User: A phenylalanine in one of the target's helices stands out at this site on a bacterial putative zinc ribbon domain-containing protein. How does my 79-residue minibinder sit around it?

Target: MAEVTMCQSCGLPFNKEHSHFIATEPDGSKSIYCTNCYKDGKFIDPDLTMEEMTEMIVPILGRTFGEEEARKEVTTVLPTLIRWKKS

Starting binder: SERLALKKLLASENFRRNFFSIYRIITIGVKNGKSAEEIARSMLRFVRRNVESEGILSEKDYRALGRLFRRVARAALAQ

Modelled complex:
Amino acid sequence: MAEVTMCQSCGLPFNKEHSHFIATEPDGSKSIYCTNCYKDGKFIDPDLTMEEMTEMIVPILGRTFGEEEARKEVTTVLPTLIRWKKS
Amino acid sequence: SERLALKKLLASENFRRNFFSIYRIITIGVKNGKSAEEIARSMLRFVRRNVESEGILSEKDYRALGRLFRRVARAALAQ
Repeated sequence: MAEVTMCQSCGLPFNKEHSHFIATEPDGSKSIYCTNCYKDGKFIDPDLTMEEMTEMIVPILGRTFGEEEARKEVTTVLPTLIRWKKS
Repeated sequence: SERLALKKLLASENFRRNFFSIYRIITIGVKNGKSAEEIARSMLRFVRRNVESEGILSEKDYRALGRLFRRVARAALAQ
């Protein structure tokens, strides 16, 4: 069973430093989503679109890394995540 | 310079896989009332942990990133 390396909603890395952000499924098992996106088996903002998620993340990262670089990375990563993949 | 240090950092594939952590460090720090200095220190510690073994940044680069991160944190807190 492949281990998830990042939140499948927002891309938050699940490394040793961030392991406390991994959400818990209702049965007590580890989720593939982080606690900032997911709680009690549901997305905190279930109607959020990938485009809206992008526009929330890009300005914050853009202040640090430049908007062009931030947008490139966010638009590359988000479509690979389970929440945003087309079925 | 800050720009050069940042460019070197973004060349790291390992850092790019962890890139989103900066977003959460900033937003959680603001929500929890951390100072700009505290937020920037956490951002810089995250960078070191992710790229130190690659040897791509000098101590001058880390100081430049620290200055940039403090400005970013102050701007976020002013929101």

Model: That residue is target F65, and binder L6, L10, F15, F19 and I22 gather around it. The binder's second helix supplies most of the interface, lying across hydrophobic helical residues and a neighboring loop of the target. All structures and binding changes here are computed by a model, with nothing measured.

User: What does I26K do in the binder's second helix?

Model: Predicted binding is weaker, so the start remains the running best. Binder I26 rests against target I60, and a charged lysine probably suits that nonpolar neighbor poorly. The model cannot place this design reliably, so its new contacts are unknown.

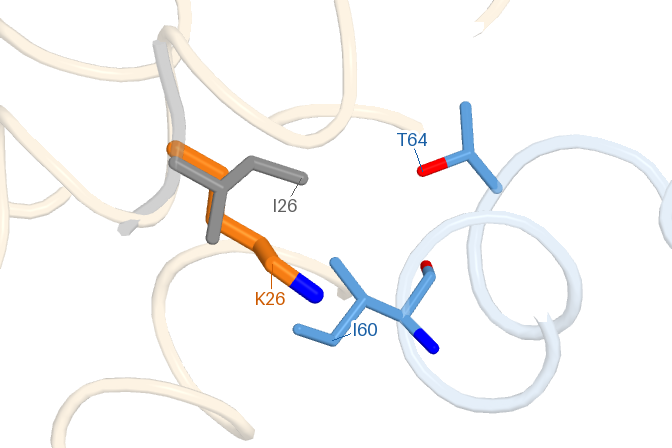
I26K is overlaid on the earlier design's pose near target I60 and T64, with the old side chain gray, the new one orange and target residues blue. Throughout, dashed lines are the polar contacts of just the one model drawn; the description keeps to bonds found in a majority of the models.

User: And V72S, in the fourth helix?

Model: The calculation favors it, and it becomes the running best. Valine lies against target R63 and T64, whereas serine hydrogen bonds to T64. A small hydroxyl group may be a better match for this polar edge of the site.

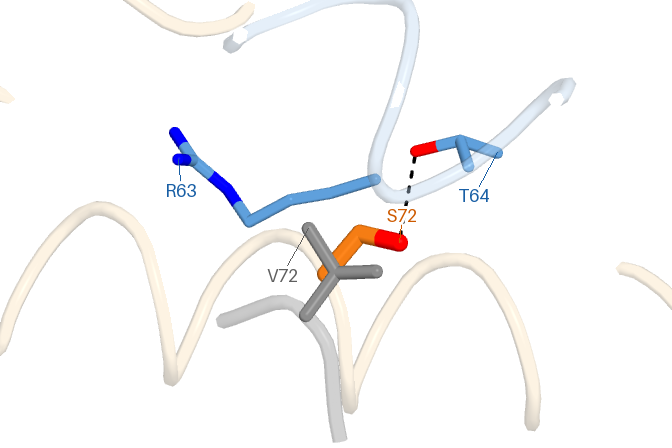
V72S is shown with target R63 and T64.

User: What about R24F with I28Q, both in the second helix?

Model: The pair is predicted to be advantageous, and both mutations are carried forward. Binder F24 keeps the arginine's contact with target L12 and exchanges C10 for N36. Binder Q28 hydrogen bonds to target N36, where isoleucine leans on F21 and N36. A ring beside leucine and an amide beside asparagine both make chemical sense, but this design cannot separate their contributions.

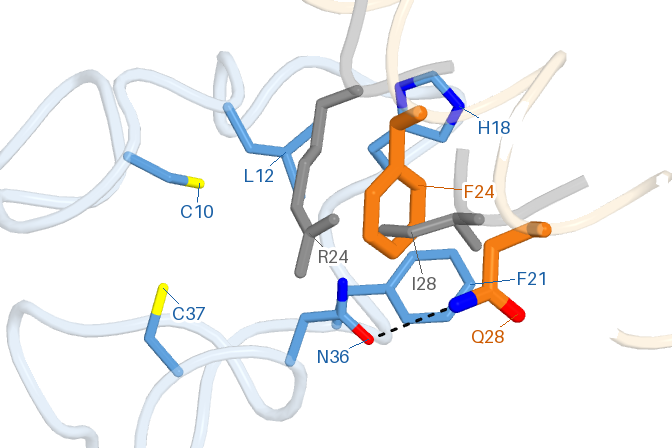
R24F and I28Q appear among target L12, H18, F21 and N36.

User: How does Y23L fare, in the same helix?

Model: It is computed to be unfavorable. Leucine meets the same target residues as tyrosine, I57, I60 and L61, so those contacts don't explain the loss. Nearby, binder F19 loses touch with target A70.

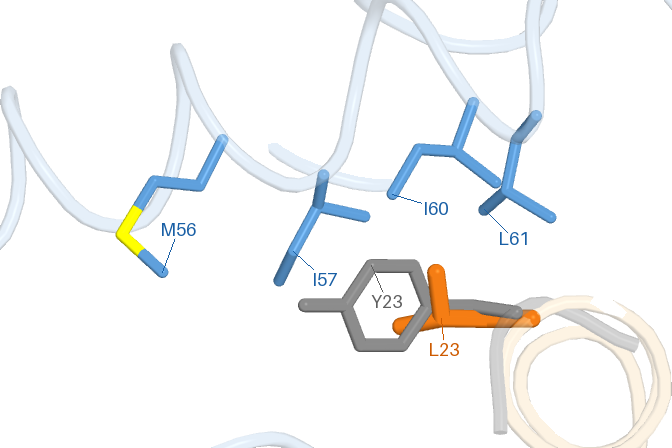
Y23L is drawn against target I57, I60 and L61.

User: And F20W, about a turn earlier?

Model: Predicted binding is much weaker. Binder F20 sits between target loop residues G11 and P13 and helical residues I57, V74 and V77. Tryptophan adds target C10 and L78 but loses P13, and binder S21 loses its hydrogen bond to target N15. The larger ring may not fit without disturbing its neighbors.

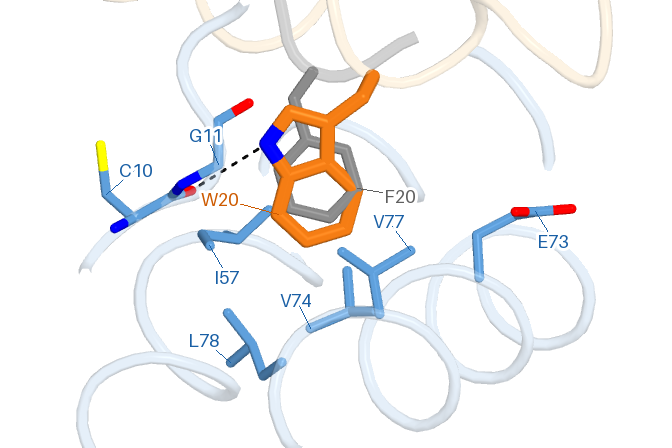
F20W is shown amid target C10, G11, I57, V74, V77 and L78.

User: What happens with L6F, in the first helix?

Model: It is strongly disfavored by the calculation. Either side chain touches target F65, but with phenylalanine, binder F20 loses target P13 and binder S21 loses its bond to target N15. The extra bulk may shift how the binder sits.

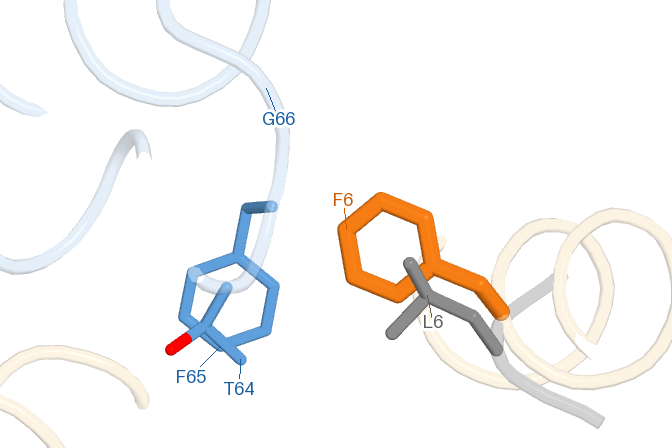
L6F appears beside target T64, F65 and G66.

User: Suppose F20K is combined with R49V, in the third helix.

Model: That design is far less likely to bind, by the model. Lysine forms a salt bridge with target E73 but gives up P13, I57 and V74. Valine only grazes target E17, losing the arginine's salt bridge, and binder N18 and S21 lose their hydrogen bonds to the target loop. Either mutation could account for much of the damage.

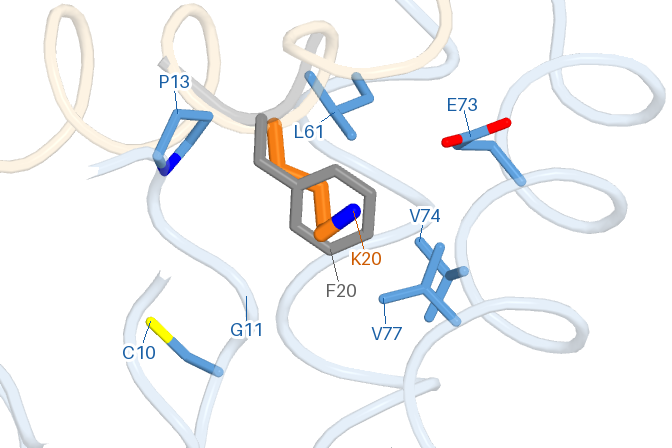
F20K is drawn with target G11, P13, E73, V74 and V77.

User: What does Y23W do?

Model: It is predicted to be damaging. Tryptophan keeps the contacts with target I57, I60 and L61 and also reaches C10. The contacts offer no clear cause, and touching more of the target need not improve a prediction.

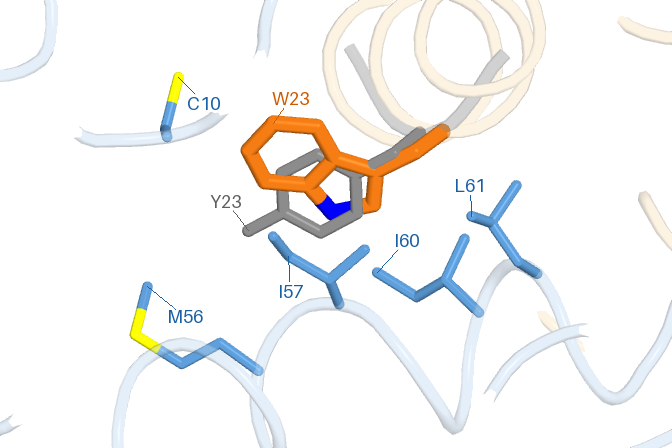
Y23W is shown with target C10, I57, I60 and L61.

User: And L68Q, in the fourth helix?

Model: Predicted binding is stronger, making this the running best. Leucine hardly reaches target T64, while glutamine hydrogen bonds to the backbone of R63 and T64. Its amide plausibly satisfies backbone groups that a hydrocarbon cannot. Binder L10 also gains contact with target E69, and binder F24 with target H18.

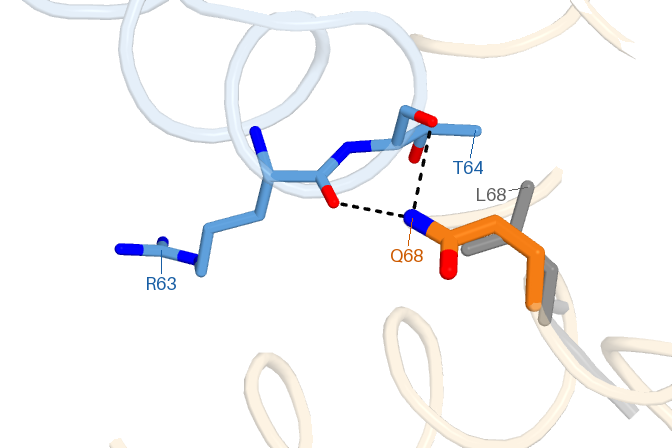
L68Q appears next to target R63 and T64.

User: How about F15Y with F20L, in the second helix?

Model: Together they are computed to be highly unfavorable. Binder Y15 stays against target F65, as the phenylalanine does. Binder L20 retains target G11, I57 and V77 but loses C10, P13 and V74. An underfilled pocket is a reasonable explanation, though the added hydroxyl at position 15 may also matter.

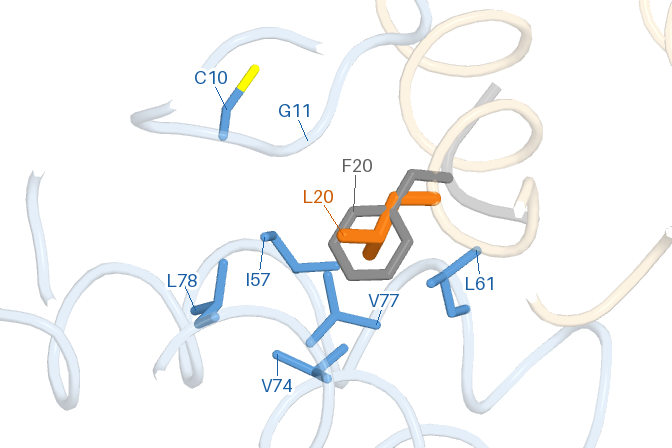
F20L is drawn among target C10, G11, I57, V74 and V77.

User: What is the outcome for Y23R?

Model: It is predicted to be tolerated, with essentially no change, and the running best keeps tyrosine. Arginine also lies along target I57, I60 and L61. Perhaps both offer a long nonpolar stretch ending in a polar tip, a shape that the shorter leucine and broader tryptophan lack.

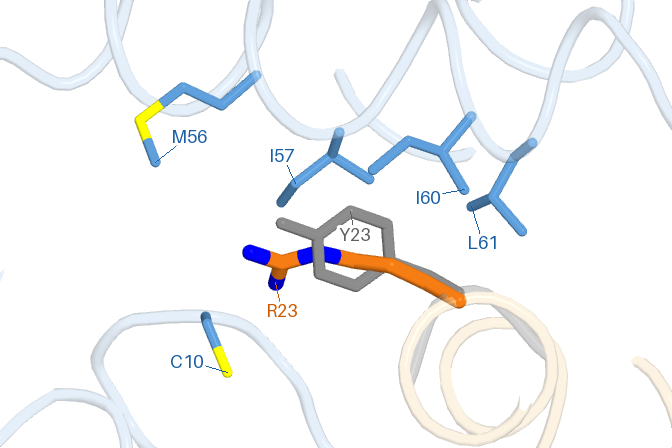
Y23R is shown alongside target I57, I60 and L61.

User: And F46D, in the third helix?

Model: The calculation disfavors it. Phenylalanine rests on target E17, while aspartate merely brushes H18. Losing that packing and bringing a negative charge near a glutamate could both hurt. Binder F20 also loses target C10 and P13.

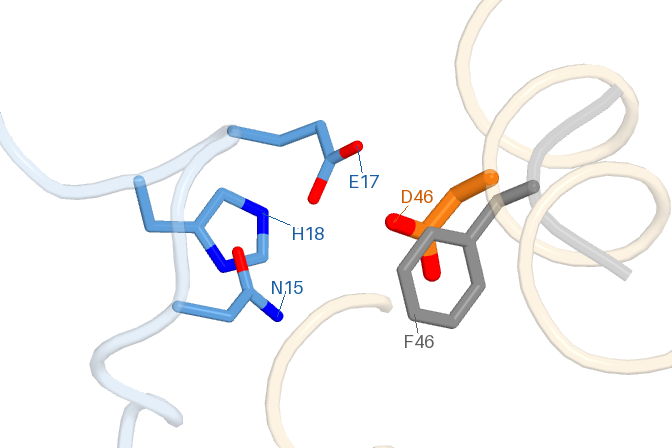
F46D appears near target N15, E17 and H18.

User: What about F20T together with I22L?

Model: Binding is predicted to be far weaker. Threonine keeps target I57, V74 and V77 but no longer reaches C10, G11 or P13 in the loop. Binder L22 keeps target F65 and loses L61. Threonine seems too small to span the pocket, although its effect cannot be separated from that of I22L.

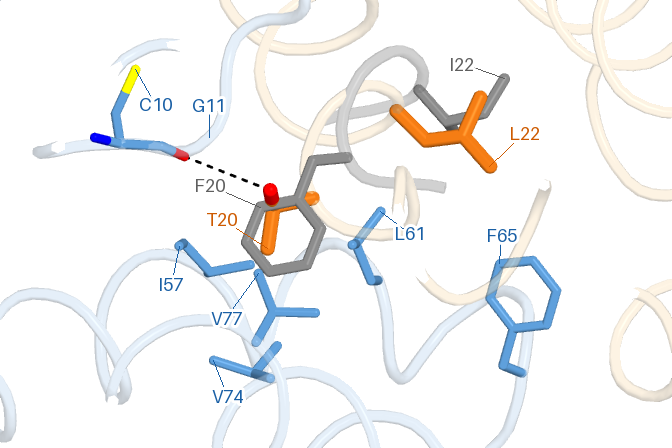
F20T and I22L are drawn with target G11, I57, L61, F65, V74 and V77.

User: How does A75L do, near the end of the fourth helix?

Model: Predicted binding is about the same, so alanine stays. Leucine settles against target R63, which alanine scarcely meets. Contact with a flexible, charged side chain at the rim may be worth little.

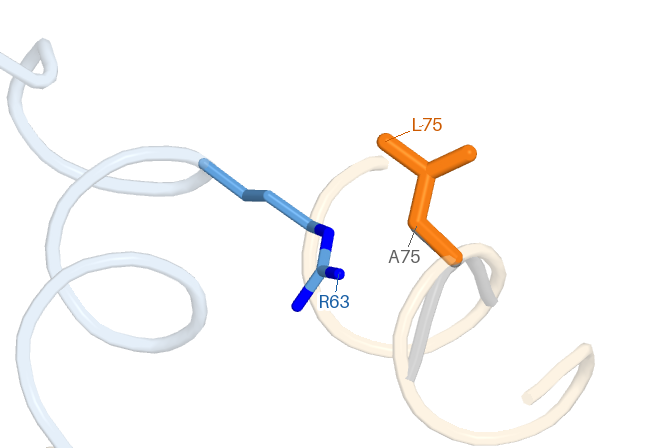
A75L is shown beside target R63.

User: And Q28E with S72T?

Model: This pair is predicted to be very damaging. Binder Q28 only skims target F21 and N36 in the running best, whereas glutamate contacts F21 and hydrogen bonds to N36. Threonine keeps serine's hydrogen bond to target T64 but not its packing, and binder Q68 loses its bond to the T64 backbone. The new charge or the added branching could be responsible.

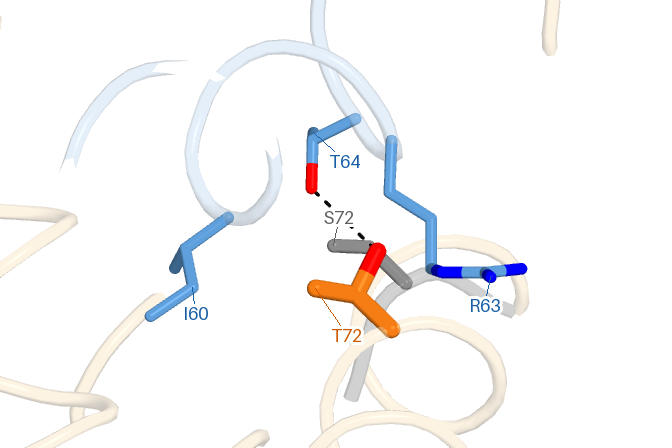
S72T appears with target I60, R63 and T64.

User: What happens with M43L, in the third helix, plus Q68H?

Model: By the model, the design is less likely to bind. Methionine's faint contact with target T64 gives way to no consistent contact for leucine. Histidine lies against target T64 and bonds to its backbone, but lacks glutamine's bond to the R63 backbone. That loss may matter, though neither mutation is tested alone.

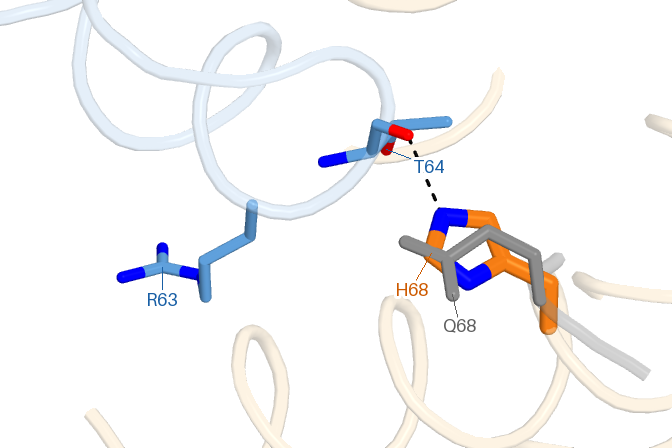
Q68H is drawn next to target R63 and T64.

User: What does F24S do?

Model: It is computed to be strongly unfavorable. In the running best, binder F24 covers target L12, H18 and F21, while serine reaches only L12. This single change suggests that the large ring contributes substantially by covering that patch.

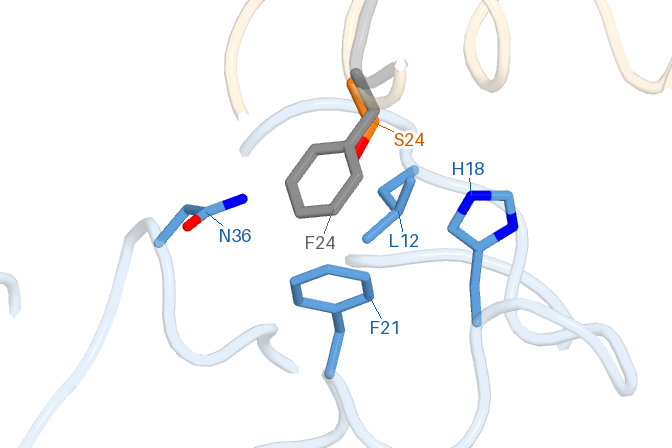
F24S is shown with target L12, H18, F21 and N36.

User: And F19Y, also in the second helix?

Model: The calculation is about neutral, and phenylalanine is retained. Tyrosine keeps target L61, F65 and E73 and loses A70. The shared aromatic ring probably does most of the work.

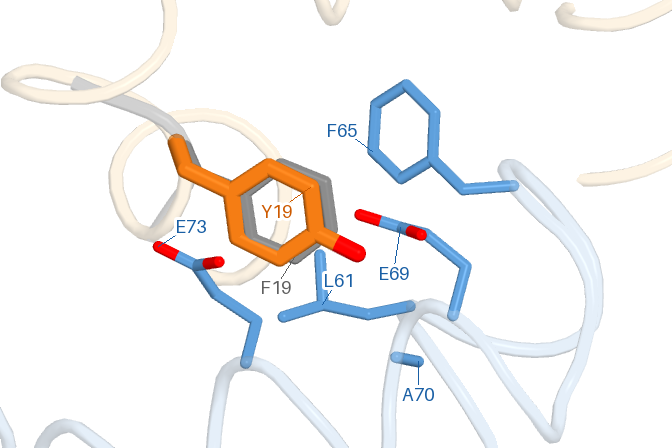
F19Y appears among target L61, F65, A70 and E73.

User: Which design is best overall?

Model: The one carrying V72S, R24F, I28Q and L68Q, whose predicted binding is much stronger than the start's and whose interface is modelled with confidence.

Its sequence: SERLALKKLLASENFRRNFFSIYFIITQGVKNGKSAEEIARSMLRFVRRNVESEGILSEKDYRALGRQFRRSARAALAQ

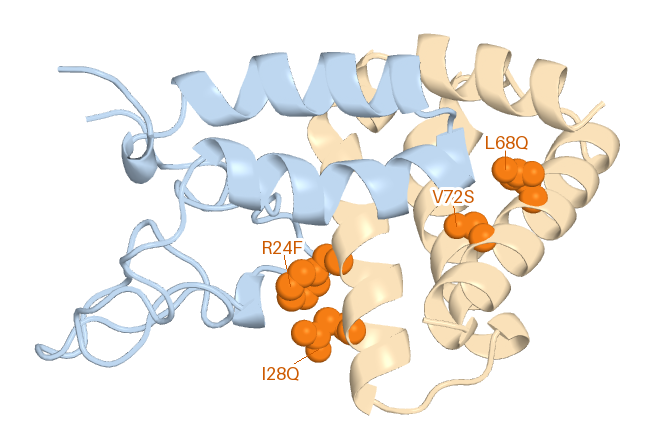
The final complex shows the target in pale blue and the binder in pale orange, with side chains that differ from the start as orange spheres.

User: So what does this target want from a binder?

Model: The predictions favor a hydrophobic face on the binder's second helix, with hydrogen bonds at the edges. Binder F20 spans the pocket between the target loop and target I57, V74 and V77. Every design replacing it fares far worse, though only tryptophan is tested alone. Binder F24 covers target L12, H18 and F21, position 19 accepts phenylalanine or tyrosine, and position 23 prefers tyrosine or arginine to leucine or tryptophan.

Beside target R63 and T64, the model favors binder Q68 and S72, polar side chains that hydrogen bond, over leucine and valine. It also supports keeping binder F46 and, less certainly, R49 beside target E17.

On the binder, the predictions argue against bulkier side chains at positions 6 and 20, a small one at 24, lysine at 26 and aspartate at 46. They favor side chains that match the local shape and polarity, and extra contact alone brings no dependable gain.